# Editing a nanobody against an antibiotic biosynthesis monooxygenase

The target is an antibiotic biosynthesis monooxygenase from an unclassified Herbaspirillum.

Target sequence: MQKILISYSTRPERADENADLIRDVFDELRKTAPEGLRYMALRAANGQFFHFLQAPEGVEPFAQSEAFASFQWDIRTRLLAPAQRLDVTVVGSYGMTDDDS

Starting nanobody, numbered sequentially: QVQLVESGGGLVQAGGSLRLSCAASGSTVSKYDVGWYRQAPGKQRELVAVINKGGNTLYADSVEGRSTISSDNAKNTVYLQLSSLKPEDTAVYYCNADKDGVLSMKPDDDYWGQGTQVTVSS

The predicted pose of the binder on its target:
């Protein structure tokens, strides 16, 4: 299982749009229920977004996702700077379904 | 393995124009989302323009109306035309080729050039 954290800040006027597009991704995920994906997206008050994703090694969980394609298509124009990607290790979790460690 | 080389930067007067080139080798540029970014001293690298794999273009608000991104697949090169240049456009301009997009589970497999300096004097 590969775990990554992606973070970025949006332009303030594009933050609600970004969140709405993410919500559409989660609506689609609830219908398709892709195997092995664990995913949480967070919006901070300061306009930062955080995406924590866990998936099997070598799997791209959004390859066939129309909602994700819509989210990602123009995301670069919503960002203040390129997104940062970190490979992460879980130090602890509580109350998380299926991924408590 | 993709290598990107930027060129076309230099010193220019405010109100002038430049065309930046990003020559790619090792793969065809049409397989990637290709973007131009810039970084001024002490600031974060920011998007200027992107042309995606389908040939659609997107521009940052700061350069919309003053820039054009295009590709010449025969030369395996992506261009950024900048016009009506302002001193605040002074930065190092970087070309980026990215196949997998912003949220990818794959290790970082996007490619960056070394950058070309644009300096706009008032």
């Amino acid at each position: 299982m590969q775990k990554i954290l992606i973070s970025y800040s949006t332009r303030p006027e594009r933050a609600d749009e970004n969140a709405d597009l993410i919500r559409d991704v989660f609506d689609e995920l609830r219908k398709t229920a892709p195997e092995g994906l664990r995913y949480m997206a967070l919006r901070a008050a300061n306009g930062q977004f955080f995406h924590f994703l866990q998936a099997p090694e070598g799997v791209e969980p959004f390859a066939q996702s129309e909602a994700f394609a819509s989210f990602q298509w123009d995301i670069r124009t919503r960002l203040l700077a390129p997104a940062q990607r970190l490979d992460v290790t879980v130090v602890g979790s509580y109350g998380m379904t299926d991924d408590d460690s | 393995q993709v290598q990107l080389v930027e060129s076309g930067g230099g010193l220019v007067q405010a109100g002038g124009s430049l065309r930046l080139s990003c020559a790619a080798s090792g793969s065809t540029v049409s397989k990637y989302d290709v973007g131009w970014y810039r970084q001024a001293p002490g600031k974060q690298r920011e998007l200027v323009a992107v042309i995606n794999k389908g040939g659609n273009t997107l521009y940052a608000d700061s350069v919309e109306g003053r820039s054009t991104i295009s590709s010449d697949n025969a030369k395996n090169t992506v261009y950024l035309q900048l016009s009506s240049l302002k001193p605040e456009d002074t930065a190092v301009y970087y070309c980026n080729a990215d196949k997998d997009g912003v949220l990818s589970m794959k290790p970082d497999d996007d490619y960056w050039g070394q950058g070309t300096q644009v300096t706009v004097s008032s």

All structures and effects on binding here come from a model's predictions, not from measurements.

## CDR2 and CDR3 across the target's helices and strands

Binder Asn52, in CDR2, rests against target Trp73. What does N52W do?

Prediction: Binding weakens, and the model cannot place the nanobody reliably. Tryptophan may be too bulky beside this helix.

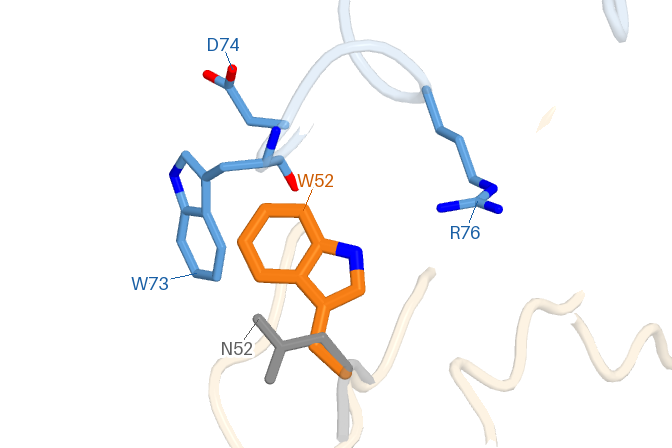
N52W overlaid on the earlier pose near target Trp73, Asp74 and Arg76, with the old side chain gray, the new one orange and the target blue. Throughout, dashed lines are the polar contacts of just the one model drawn; a bond that most other predictions lack is treated as absent in the text.

In CDR3, Leu103 fills a pocket of target Ile6, His51, Phe68 and Phe71. Binder Met105 lies across target Gln2, Ile4, Leu53, Ala55 and Pro61, and binder Asp108 grazes target Arg85. How do L103Y, M105I and D108A fare together?

Prediction: The variant scores below the working design, with no dependable pose. Tyrosine may overfill the largely nonpolar pocket, though any of the edits could be responsible.

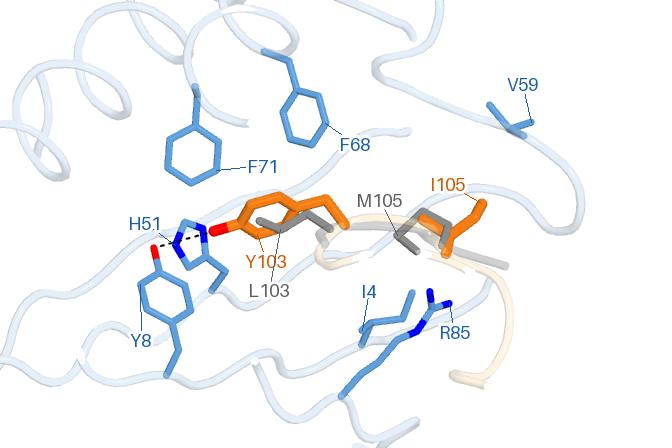
L103Y and M105I near target Ile4, His51, Phe68 and Phe71.

Binder Asp98 forms a salt bridge with target Arg76. What if D98A removes that charge while D108K reverses the one beside target Arg85?

Prediction: Predicted affinity is about unchanged, so neither edit is kept. Ala98 still packs against target Arg76, and Lys108 brushes target Ala83. The bridge may be dispensable here, or the edits may offset each other.

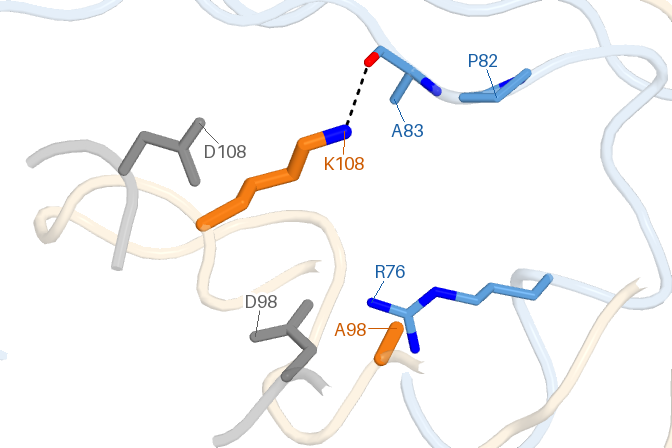
D98A and D108K near target Arg76, Pro82 and Ala83.

Binder Asp109 and Asp110 make no lasting contact with the target. What comes of D109E and D110N?

Prediction: The pair is predicted to strengthen binding greatly, and this variant becomes the working design. Neither new residue makes steady contact, but binder Lys106 gains a salt bridge with target Glu60, and binder Asp108 settles against target Arg85. Changing this acidic stretch may reposition the loop.

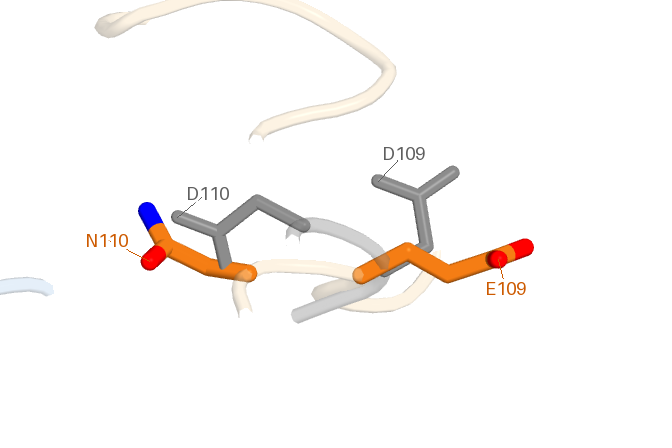
D109E and D110N, with no target residue close enough to draw.

Binder Val50, in CDR2, only just reaches target Arg76. What does V50I change?

Prediction: The variant is predicted to bind more tightly, and the edit is carried forward. Ile50 packs against target Arg76, its extra carbon probably closing a small gap beside the arginine's long side chain.

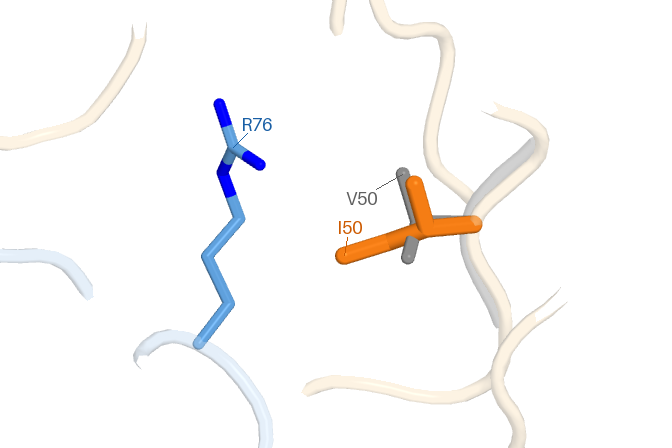
V50I beside target Arg76.

## The CDR3 tip and the pocket at target Phe71

Binder Leu103 occupies the pocket, and binder Met105 spreads over the neighboring patch around target Ile4 and Leu53. What happens when L103V and M105A shrink both?

Prediction: Predicted affinity rises, and both edits join the working design. Val103 keeps the pocket contacts and a backbone hydrogen bond to target Gln72, and adds target Leu53. Ala105 gives up nearly all of methionine's contacts. A slimmer tip may seat more easily, though the edits cannot be credited separately.

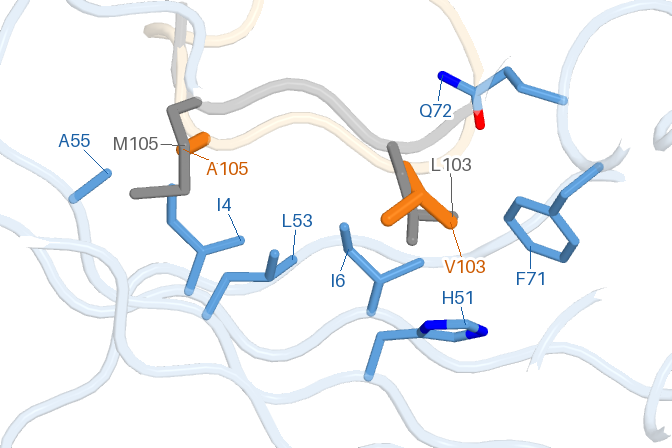
L103V and M105A near target Ile4, Ile6, His51, Leu53 and Phe71.

Binder Asp100 and Gly101 skim target Gln72, the glycine also brushing target Arg76, while binder Val103 sits in the pocket. How does the loop take D100R, G101H and V103M?

Prediction: This is expected to be a far weaker binder, and its placement is uncertain. Three larger side chains may crowd the tip, and the new arginine could be repelled by target Arg76.

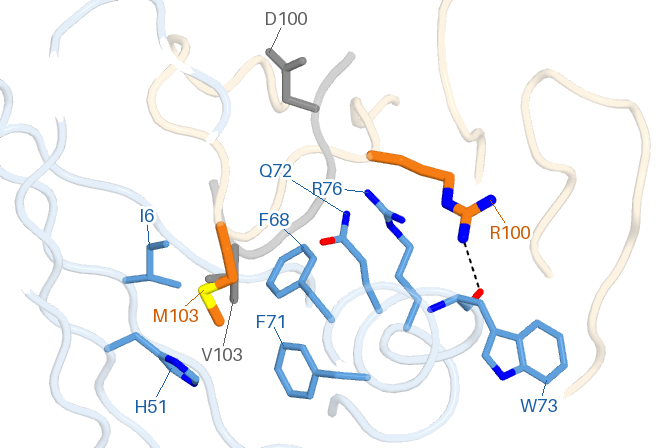
D100R and V103M near target His51, Phe71, Gln72 and Arg76.

D98E lengthens the acid paired with target Arg76, and V103L returns leucine to the pocket. What is their joint effect?

Prediction: Predicted affinity falls sharply, and no reliable pose emerges. Leucine fitted in the starting design, so either it suits the edited loop less well or glutamate disturbs the fit.

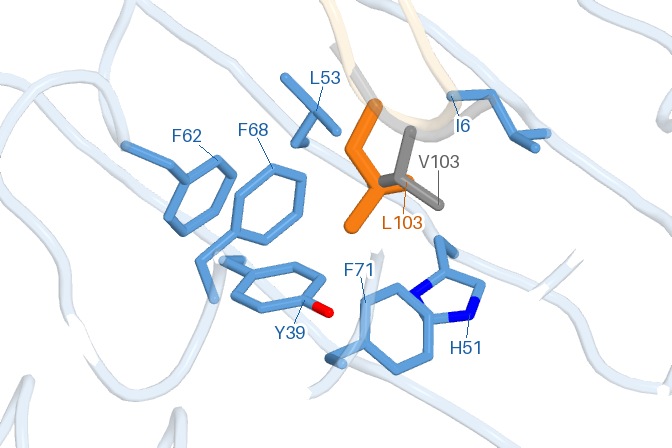
V103L near target Ile6, Tyr39, His51, Phe68 and Phe71.

Binder Val102 packs against target Ile75 and Arg76, and binder Pro107 lightly touches target Arg85. What follows from V102Y and P107E?

Prediction: The variant scores far below the working design, and the model finds no convincing arrangement. The ring may not fit against the helix, or glutamate may suit position 107 poorly.

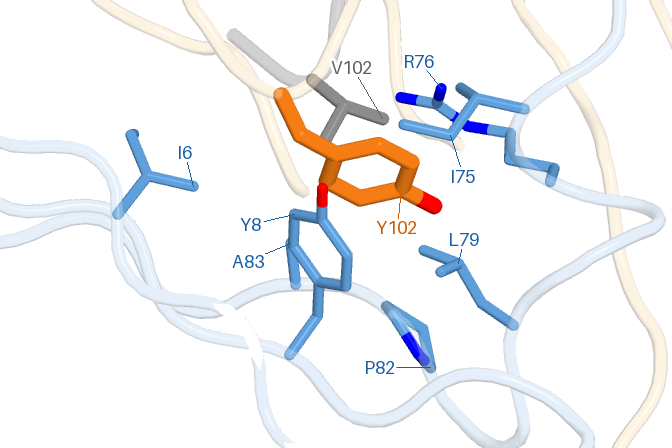
V102Y near target Ile75, Arg76 and Leu79.

Now V102Y, against the same helix, comes with V103M in the pocket and K106E at the binder lysine touching target Glu60. How does this set do?

Prediction: It is predicted to weaken binding greatly, leaving the pose unresolved. Two bulkier residues may crowd the tip, and Glu106 would put like charges together.

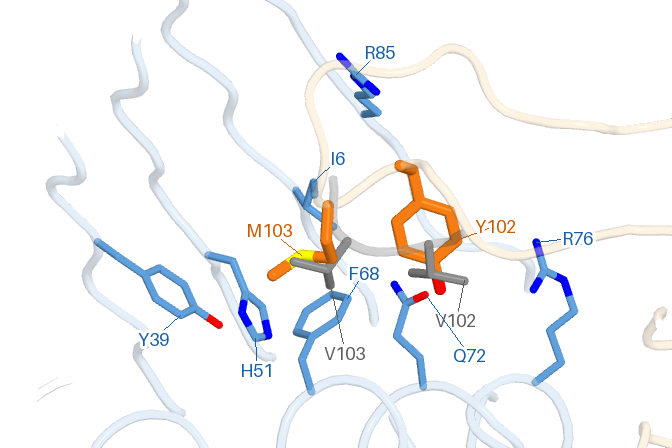
V102Y and V103M near target Ile6, His51, Phe68 and Arg76.

Binder Leu58, in CDR2, covers target Trp73, Asp74 and Thr77. What if L58N accompanies V103L in the pocket?

Prediction: The variant is predicted to bind much more weakly. Asn58 hydrogen-bonds to target Arg11 and the Thr77 backbone, but leaves Trp73 and Asp74. Leu103 reaches target Tyr39 and lacks the bond to Gln72. Binder Gln44 and Leu47 also lose contacts, suggesting a shift that the new hydrogen bonds do not repay.

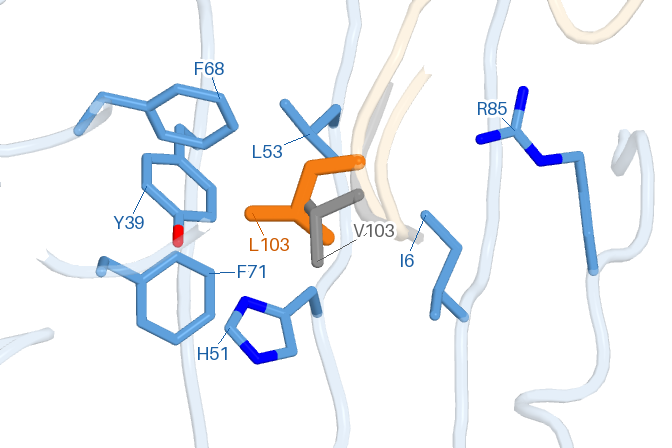
V103L near target Tyr39, His51, Leu53 and Phe71.

Binder Asp108 leans on target Arg85. How does D108P combine with the pocket edit V103L?

Prediction: A much weaker binder is expected, with no trustworthy pose. Proline may constrain the loop awkwardly, although the recurring losses with V103L also cast suspicion on leucine.

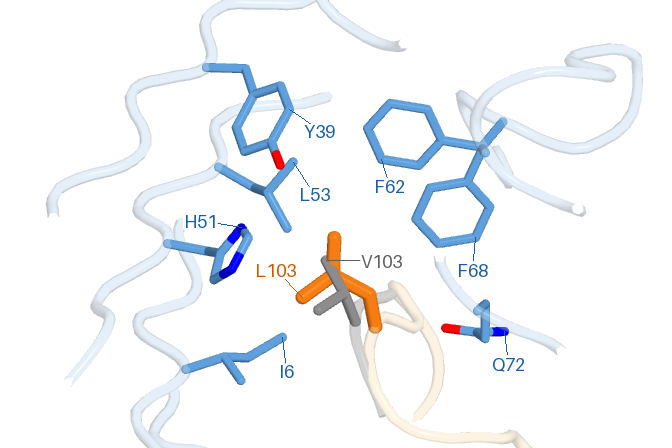
V103L near target Ile6, His51, Phe62 and Phe68.

## CDR3 around target Arg85 and Glu60

Binder Ser104 makes a backbone hydrogen bond to target Arg85, binder Ala105 grazes target Ile4, Ala55 and Arg85, and binder Asp108 rests on that arginine. What do S104D, A105F and D108E bring?

Prediction: Predicted affinity drops steeply. Asp104 keeps the bond, and Phe105 covers a broad patch including target Ile4, Leu37, Leu53 and Pro61. However, Glu108 loosens from target Arg85, and binder Lys106 leaves target Glu60. The ring may gain its contacts by displacing the rest of the loop.

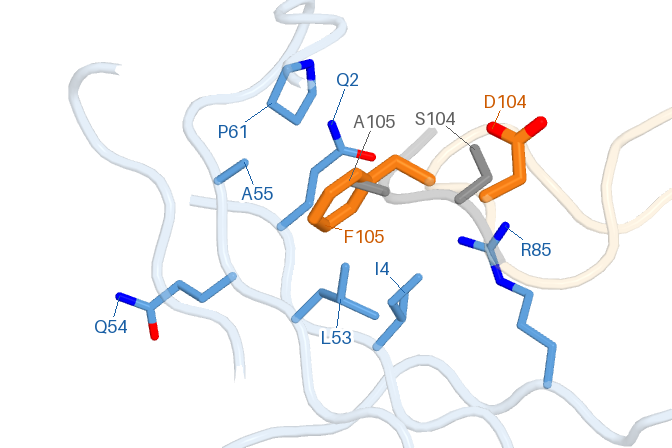
S104D and A105F near target Ile4, Leu53, Pro61 and Arg85.

Binder Asp100 skims target Gln72, binder Lys106 touches target Glu60, and binder Pro107 just meets target Arg85. Where do D100Y, K106R and P107I lead?

Prediction: The variant scores above the working design and replaces it. Arg106 forms a salt bridge with target Glu60, and Ile107 packs against target Ile4, Arg85, Leu86 and Asp87, while Tyr100 makes only glancing contact. Target Arg85 trades binder Ser104 and Asp108 for a salt bridge with Asp98 and a backbone hydrogen bond with Gly101. The new packing and charge pairs plausibly share the credit.

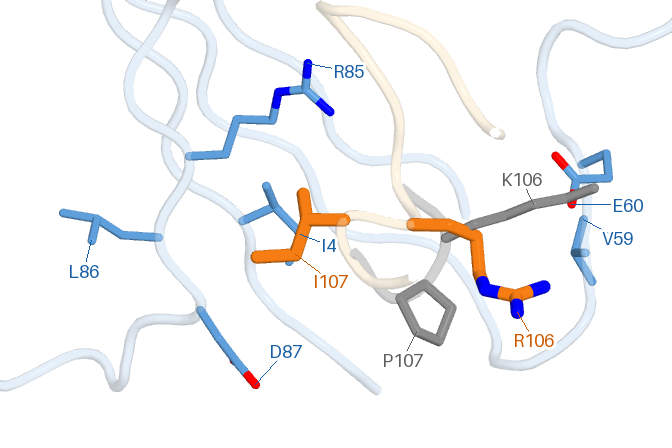
K106R and P107I near target Ile4, Glu60, Arg85, Leu86 and Asp87.

Binder Val103 fills the pocket, and binder Ser104 now brushes target Ile4, Ile6 and Leu53. What is the effect of trimming them with V103A and S104G?

Prediction: Binding weakens greatly. Ala103 keeps target Phe68 and Phe71 but loses Ile6 and His51, and binder Arg106 loses its salt bridge with target Glu60. Alanine probably underfills the pocket, and glycine may slacken the loop.

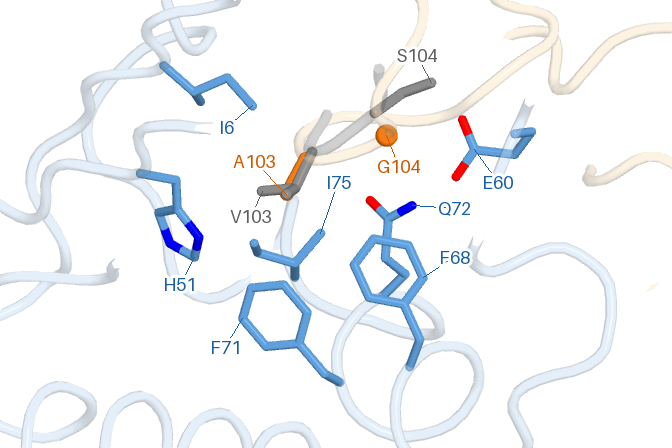
V103A and S104G near target Ile6, His51, Glu60, Phe68 and Phe71.

Binder Asp98 pairs with target Arg76 and Arg85, binder Gly101 bonds to the latter, and binder Ile107 lies along target Arg85 to Asp87. What about D98N, G101L and I107P?

Prediction: The variant scores far below the working design and cannot be placed with confidence. Losing the charge and the strand packing may both matter, as may adding bulk at a glycine.

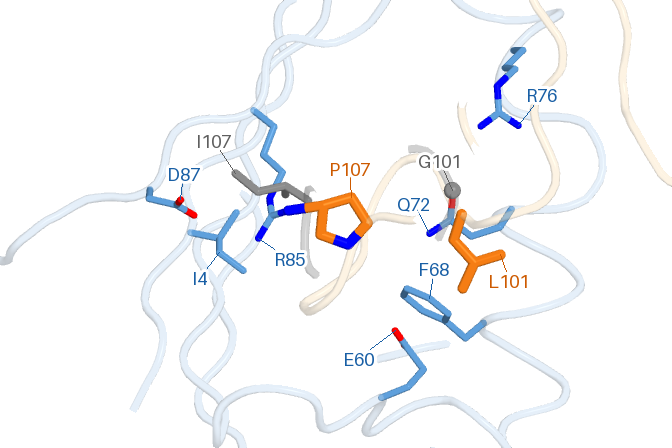
G101L and I107P near target Ile4, Gln72, Arg76, Arg85 and Asp87.

## The interface as a whole

The best design carries V50I, D100Y, L103V, M105A, K106R, P107I, D109E and D110N. It has a confidently modelled interface and is predicted to bind far more tightly than the starting nanobody.

Final sequence: QVQLVESGGGLVQAGGSLRLSCAASGSTVSKYDVGWYRQAPGKQRELVAIINKGGNTLYADSVEGRSTISSDNAKNTVYLQLSSLKPEDTAVYYCNADKYGVVSARIDENYWGQGTQVTVSS

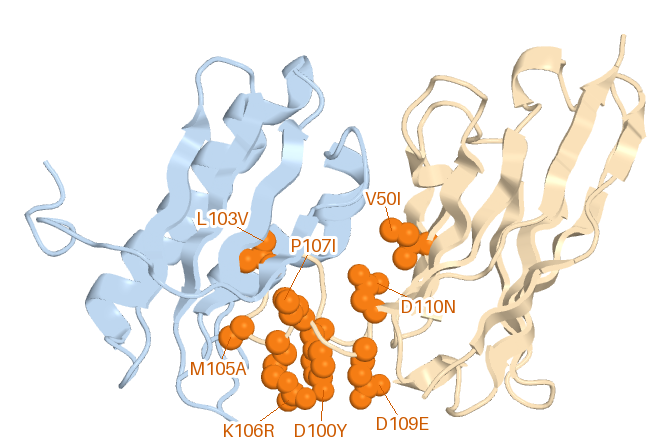
The final complex, with the target pale blue, the binder pale orange and the side chains that differ from the start as orange spheres.

The predictions favor medium-sized nonpolar side chains at the main contacts: binder Val103 in the target's Ile6, His51, Phe68 and Phe71 pocket, Ile50 and Val102 against target Arg76, Leu58 over target Trp73, and Ile107 along the target's Arg85 strand. Only Ile50 was a gain tested on its own.

Around these, the favored design matches charges: binder Asp33 with target Arg76, Asp98 with target Arg76 and Arg85, Asp61 with target Arg11, and Arg106 with target Glu60. It keeps binder positions 101 and 105 small, and has Glu109 and Asn110 away from the target.

The predictions argue against tryptophan at binder position 52. Less certainly, since those edits came in groups, they discourage aromatic rings at 102, 103 and 105, replacing Val103 with a larger or smaller residue, and an acid at 106. More contacts at one position do not by themselves mean tighter predicted binding.